Mutations in a nanobody designed against Mycoplasmopsis synoviae cytidine deaminase

A phenylalanine on a helix near the N terminus of Mycoplasmopsis synoviae cytidine deaminase marked the target site, which extended along that helix and across nearby loops and a strand. All structures and binding effects described here were computed, not measured.

Target sequence: MTKEKTFFNKLQELLKKSYSPYSKFQVSAIAVDNNDNEYEGVNVENASFPCTVCAETLALSASVLRGSKPGTFKEIHILSSSDNYISPCGLCRQVMSEFMHDDAKIYQYSQNGDYRLETLSEILKHPVRRDDIKSK

Starting nanobody: DVQLVESGGGVVQPGGSLRLSCVASGYSGEIVLMGWYRQAPGKEREKVAHIFSTGVTFYADSAKGRFTISRDESKNTVYLQMNSLRPEDTAAYYCRAAEFLKPDFYWGQGTLVTVSS

Predicted complex (target, then binder):
Amino acid sequence: MTKEKTFFNKLQELLKKSYSPYSKFQVSAIAVDNNDNEYEGVNVENASFPCTVCAETLALSASVLRGSKPGTFKEIHILSSSDNYISPCGLCRQVMSEFMHDDAKIYQYSQNGDYRLETLSEILKHPVRRDDIKSK
Amino acid sequence: DVQLVESGGGVVQPGGSLRLSCVASGYSGEIVLMGWYRQAPGKEREKVAHIFSTGVTFYADSAKGRFTISRDESKNTVYLQMNSLRPEDTAAYYCRAAEFLKPDFYWGQGTLVTVSS
């Protein structure tokens, strides 16, 4: 079984845990750090949609509690309930830029197990970085 | 090409039950996903349920608690057990499938379910 099929199967099980009563749009994500540790996330909707947490954000942000450090992530695997590949939303791309390498691999699976592969730099060219918010 | 043949539709009174079947043939690889969609007159086609070859299932809210999707051991046949049927369940029910790593999604011709008082 290929690595990608293994992640696809894990993402299917994880997708069931999504809390998406408003949109009915489920997303699951698995982030992988440089030590091959895996961090799971699902979307968690809120009645006030701006308060919704994306699967990618949950996976990456929760990693801090579990001892991983921002800047040490090499890949993320994403599946949604949609037939098509989905790209991370703009907020999640900015979150990714805090945690992941510029050449980190973004695996976007469709429901048939096929995937689109992009790098972080390909999907977010000019994120806000630490240097952008320095006083000088 | 994958061909999907539905059966089990019919006319039933409210509160009744029906079991839909769909048999896939003509596939060359793994059928990774099978499912049921429905389309009522004047409405858009909507997902009812699906099941992956791993056994992982999904149900639309309208189906939860009343409908059960399952696959046979060969994974080429999917069933939809529909209980506690309501007039709003009246629709053409379509089987849908995807082969692993192949871009096409395949549709059956549909089977009509009528729930009438």
């Amino acid at each position: 079984m290929t690595k990608e099929k293994t992640f696809f199967n894990k993402l299917q099980e994880l997708l069931k845990k999504s809390y998406s009563p408003y949109s009915k749009f489920q997303v699951s994500a698995i982030a992988v750090d440089n030590n091959d540790n895996e961090y799971e996330g699902v979307n968690v909707e809120n009645a006030s949609f701006p308060c919704t947490v994306c699967a990618e954000t949950l996976a990456l942000s929760a990693s801090v509690l579990r001892g991983s450090k921002p800047g040490t992530f090499k890949e993320i695997h994403i599946l949604s309930s949609s037939d098509n590949y989905i790209s991370p939303c703009g907020l999640c791309r900015q979150v990714m830029s805090e945690f992941m390498h510029d050449d980190a691999k973004i695996y976007q699976y469709s429901q048939n197990g096929d995937y689109r592969l992009e790098t972080l730099s390909e999907i977010l060219k000019h994120p806000v970085r630490r240097d952008d918010i320095k006083s000088k | 090409d994958v061909q999907l043949v539905e059966s089990g539709g019919g006319v039933v009174q409210p509160g009744g039950s029906l079991r839909l079947s769909c048999v896939a043939s003509g596939y060359s690889g793994e059928i990774v996903l099978m499912g049921w969609y429905r389309q009522a007159p004047g409405k858009e086609r909507e997902k009812v349920a699906h099941i992956f070859s791993t056994g992982v299932t999904f149900y639309a809210d309208s189906a939860k608690g009343r409908f059960t999707i399952s696959r046979d051991e060969s994974k080429n046949t999917v069933y939809l057990q529909m209980n506690s049927l309501r007039p709003e369940d009246t629709a053409a029910y379509y089987c849908r499938a995807a082969e692993f790593l192949k871009p096409d999604f395949y549709w059956g011709q549909g089977t009509l379910v009528t729930v009438s008082s």

Numbering ran sequentially along each chain, without an antibody scheme, and all mutations were in the nanobody. Initially, nanobody V32 and F100 lay against the phenylalanine, target F8, while CDR2 met the same helix around target Q12. Nanobody E30, D61 and R96 formed salt bridges with target K5, K24 and D83, respectively. Each round altered the parent sequence, meaning the best design up to that point.

Round 1. F52Y in CDR2 and F105Y in CDR3 added hydroxyls to rings that had rested on target Q12 and D83, respectively. Their predicted effect on binding was positive, and the variant became the parent sequence. Both rings kept their contacts and reached target Q111. Y52 hydrogen-bonded to Q111 and Y105 to the D83 backbone, although nanobody V32 lost contact with target F8. Tyrosine probably suited this polar surface by adding hydrogen bonds without sacrificing packing.

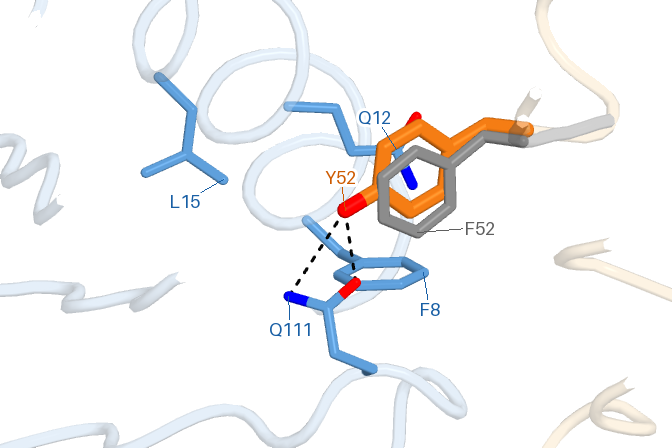
F52Y near target F8, Q12, L15 and Q111, with the old side chain in gray, the new one in orange and target residues in blue. Each close-up shows one of several predicted models, with close polar atoms joined by dashes; the text goes by what most predictions agree on, which may be fewer bonds.

Round 2. Y52V replaced the ring contacting target Q12 and Q111, and R96I replaced the CDR3 arginine paired with target D83. Relative to the parent sequence, the variant greatly reduced predicted binding and was discarded. It could not be placed reliably on the target, plausibly because these hydrocarbon side chains could supply neither the hydrogen bond nor the salt bridge.

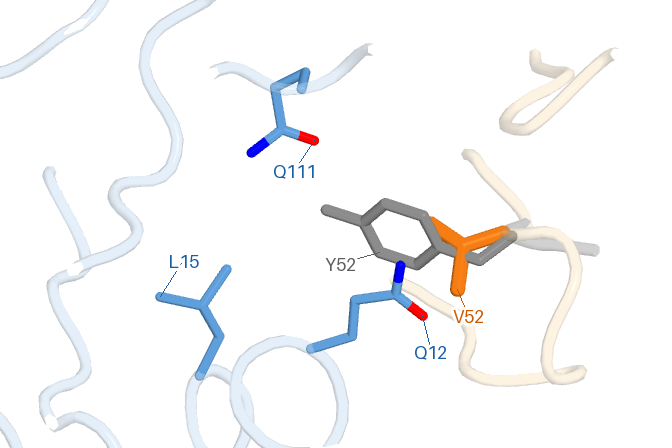
Y52V, overlaid on the earlier design's pose, near target Q12, L15 and Q111.

Round 3. T54S trimmed a CDR2 residue that touched target N9 and hydrogen-bonded to Q12. L101R changed a CDR3 residue that lay against target D114 and bonded to N112, backbone to backbone. According to the structural model, the pair increased binding, and both were carried forward. S54 kept the Q12 bond. R101 kept the leucine's contacts, reached target Y115 and hydrogen-bonded to the G113 backbone, while nanobody V32 regained target F8. A long, positive side chain may have suited this acidic strand, though its contribution was not isolated.

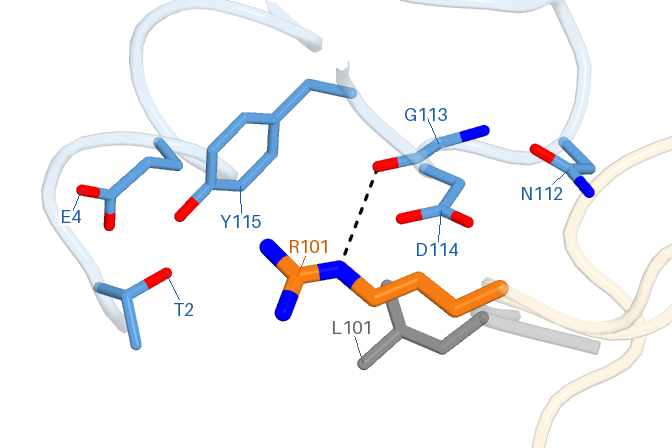
L101R beside target E4, N112, G113, D114 and Y115.

Round 4. Y52D and R96Y replaced the tyrosine bonded to target Q111 and the arginine bridged to target D83. In the computational screen, they were predicted to weaken binding sharply and were dropped. No dependable pose emerged. Aspartate probably lacked the ring's reach and packing surface, and tyrosine had no positive charge to offer D83.

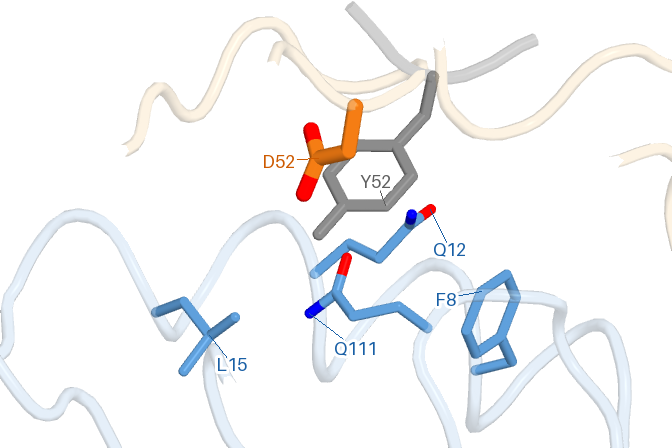
Y52D near target F8, Q12, L15 and Q111.

Round 5. R96I removed the arginine paired with target D83, and E99R reversed the charge of a CDR3 residue that grazed target N112. The predicted effect on binding was strongly negative, so the parent sequence stood. I96 made no persistent contact, and R99 still only brushed N112. Nanobody Y105 gained a hydrogen bond to D83, while R101 lost target Y115. The missing salt bridge was the likeliest cause, and an arginine three positions away did not compensate.

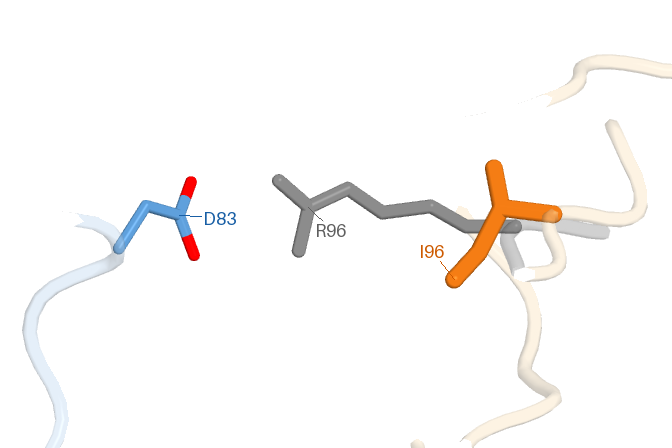
R96I opposite target D83.

Round 6. V32L enlarged the CDR1 residue nestled against target F8 and N112, and F58L removed a CDR2 ring lying on target Q26. The variant reduced modelled binding substantially and was not kept. Its position on the target was uncertain. Leucine may have fitted poorly beside F8 or covered less surface at position 58, but no contacts were available to distinguish these explanations.

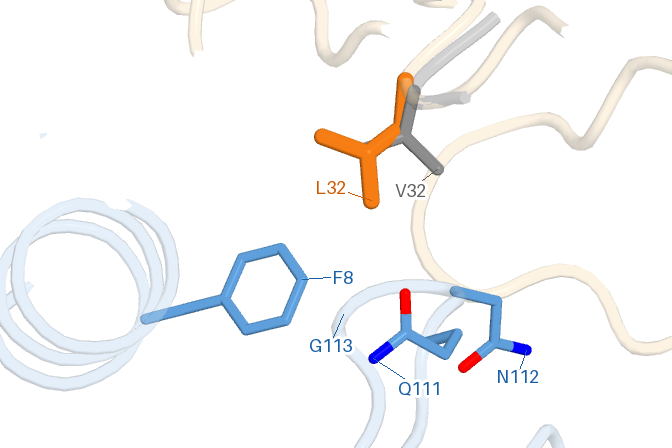
V32L among target F8, Q111, N112 and G113.

Round 7. S53D in CDR2 and D104E in CDR3 changed residues with no stable target contact, while F58M replaced the ring on target Q26. According to the model, the combination increased binding, and it became the parent sequence. D53 formed a salt bridge with target K5, which nanobody E30 relinquished. M58 settled against target L15 and K16, whereas E104 remained unengaged. Flexible methionine probably suited the leucine and the lysine's hydrocarbon stem, although the rearranged salt bridge could also have explained the gain.

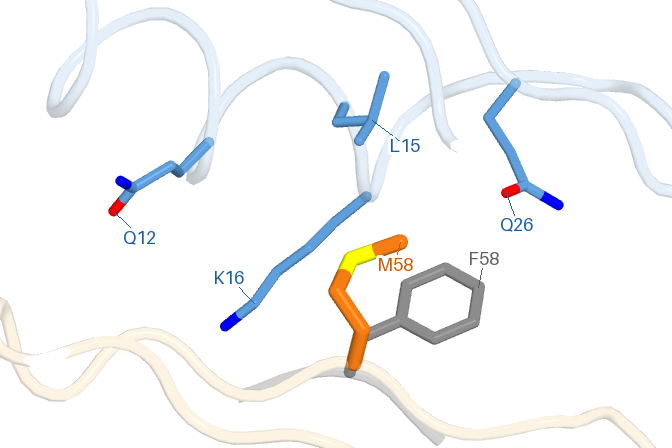
F58M near target Q12, L15, K16 and Q26.

Round 8. S54R replaced the serine that, in this parent, touched target N9 and hydrogen-bonded to Q12. P103M replaced a CDR3 proline at the fringe of target N112. The pair was predicted to weaken binding severely and was set aside. No convincing complex was obtained. Arginine may have crowded the helix, and losing proline may have loosened CDR3.

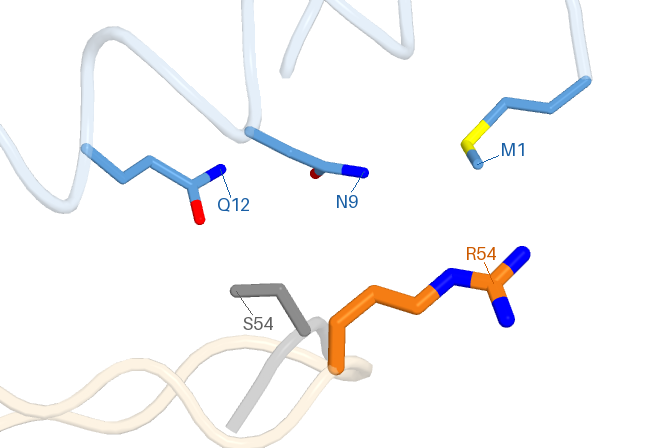
S54R near target M1, N9 and Q12.

Round 9. V56L altered a CDR2 residue resting on target Q12 and E13. In CDR3, R96H replaced the partner of target D83, and F100H replaced the ring against target K5 and G113. Their predicted effect on binding was markedly negative, and none was retained. The binding orientation was unresolved. Histidine, shorter than arginine and mostly neutral, probably paired poorly with D83, but either other mutation could have contributed.

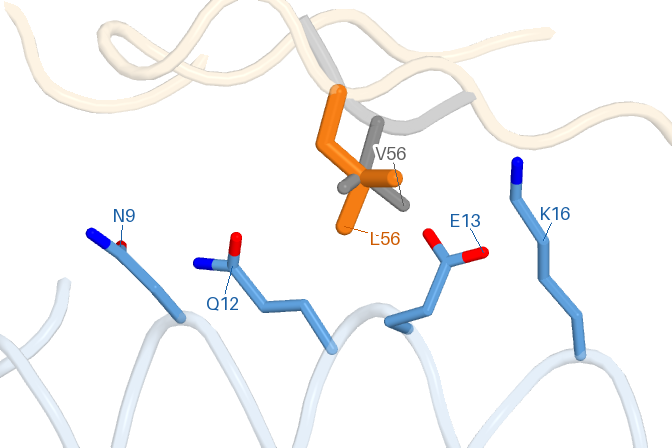
V56L alongside target N9, Q12, E13 and K16.

Round 10. V56N made the residue on target Q12 and E13 polar, and R96A truncated the arginine bridged to target D83. The variant reduced predicted binding far below that of the parent sequence, which was retained. No reliable pose was found. Alanine could not form the salt bridge, so the result said little about asparagine at position 56 by itself.

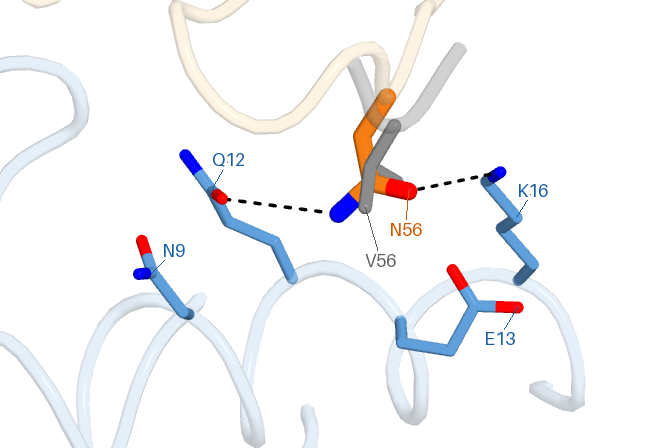
V56N alongside target N9, Q12, E13 and K16.

Round 11. S54H changed the serine at target N9 and Q12, M58A shortened the methionine on target L15 and K16, and R101D reversed the charge lying over target D114 and Y115. According to the model, these mutations greatly decreased binding, and they were discarded. The complex was poorly defined. Crowding by histidine, packing lost with alanine and repulsion between nanobody D101 and target D114 were all plausible causes.

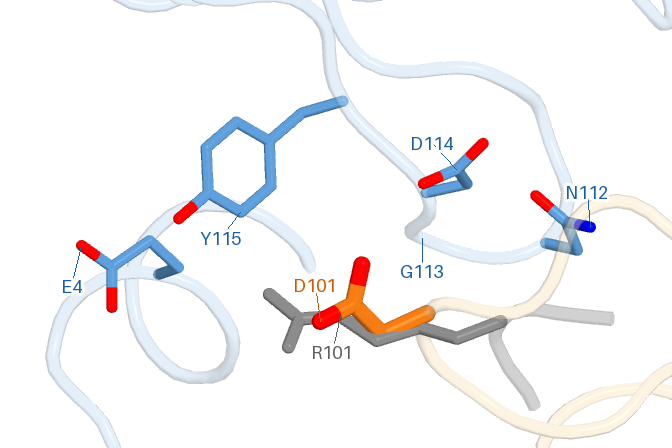
R101D beside target E4, N112, G113, D114 and Y115.

Round 12. Y52N replaced a ring that by now touched target F8 as well as Q12 and Q111, and M58D replaced the methionine on target L15 and K16. The screen predicted much weaker binding, leaving the parent sequence in place. The variant had no trustworthy pose. Both substitutions put short polar groups where larger side chains had packed, which probably outweighed any attraction between aspartate and K16.

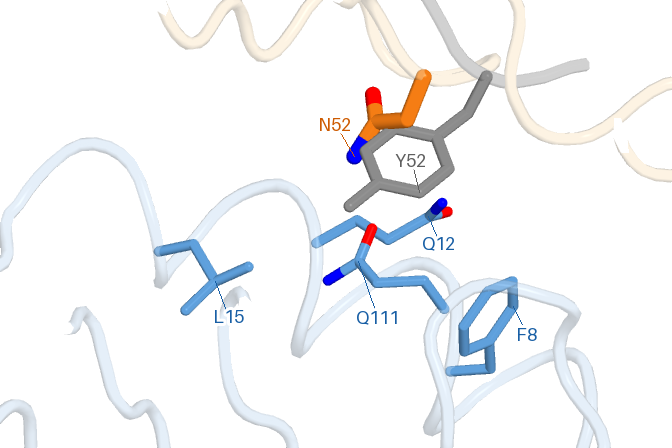
Y52N near target F8, Q12, L15 and Q111.

Round 13. V32I enlarged the valine against target F8 and N112, D53N neutralized the partner of target K5, and R101S shortened the arginine on target D114 and Y115. The predicted effect on binding was heavily negative, and the variant was dropped. I32 kept the valine's contacts, but N53 only skimmed K5, and S101 retained just the backbone bond to N112. Nanobody E30 recovered its K5 salt bridge and Y105 bonded to the target D83 backbone, while F100 lost K5. These gains apparently could not offset the side-chain contacts lost at positions 53, 100 and 101.

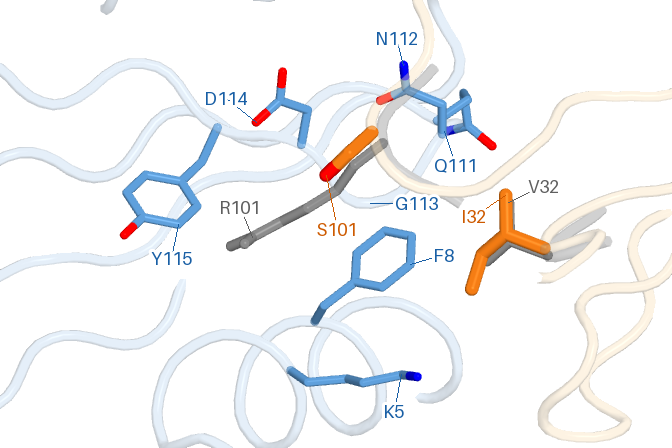
R101S and V32I with target K5, F8, N112, D114 and Y115.

Round 14. S54R again replaced the serine at target N9 and Q12, this time with P103S at the edge of target N112. The variant reduced predicted binding steeply and was not adopted. Its placement was again uncertain. The repetition pointed toward bulk at position 54, but both S54R variants also lacked the proline, so the causes remained entangled.

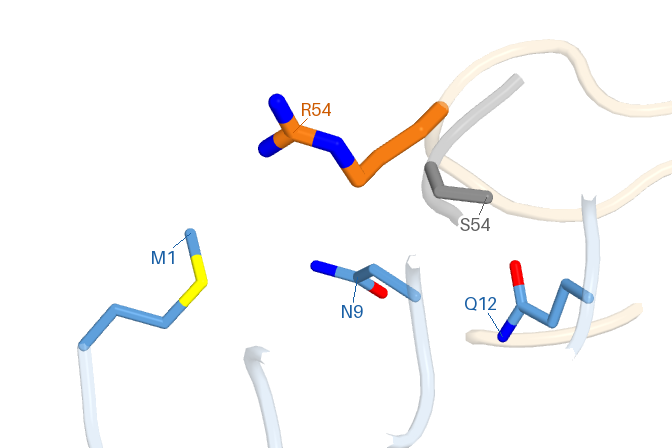
S54R near target M1, N9 and Q12.

Round 15. Y52P removed the ring contacting target F8, Q12 and Q111, D53T removed the charge paired with target K5, and R101M replaced the arginine on target D114 and Y115. According to the model, binding decreased drastically, and the parent sequence was kept. No credible pose resulted. Besides the loss of a ring and two charges, proline may have distorted CDR2.

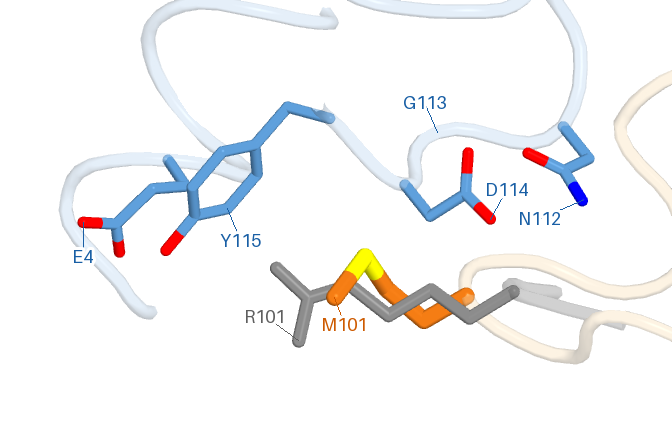
R101M beside target E4, N112, G113, D114 and Y115.

The best design was that of round 7, carrying F52Y, S53D, T54S, F58M, L101R, D104E and F105Y. Its interface was modelled with confidence, and its predicted binding far exceeded that of the starting nanobody.

Final nanobody: DVQLVESGGGVVQPGGSLRLSCVASGYSGEIVLMGWYRQAPGKEREKVAHIYDSGVTMYADSAKGRFTISRDESKNTVYLQMNSLRPEDTAAYYCRAAEFRKPEYYWGQGTLVTVSS

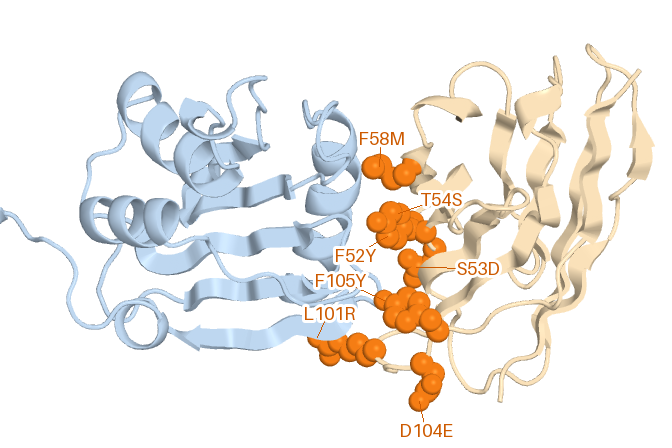
The final complex, with the target in pale blue, the nanobody in pale orange and side chains differing from the start as orange spheres.

Because mutations always came in groups, preferences at single positions remained inferences. Along the target helix, the predictions favored valine at nanobody position 32 against F8, tyrosine at 52 spanning F8, Q12 and Q111, and a small hydroxyl side chain at 54 bonding to Q12. Hydrophobic packing came from V56 on target Q12 and E13, M58 on L15 and K16, and F100 on K5 and G113. In CDR3, the favored design placed R101 over target D114 and Y115 and Y105 on D83, with backbone hydrogen bonds securing target N112. Charges were complementary, with nanobody D53 facing target K5, framework D61 facing K24 and R96 facing D83.

The predictions argued most consistently against replacing R96 or removing the ring at position 52. More tentatively, they disfavored bulk at 54, short side chains at 58, and loss of D53, R101 or P103.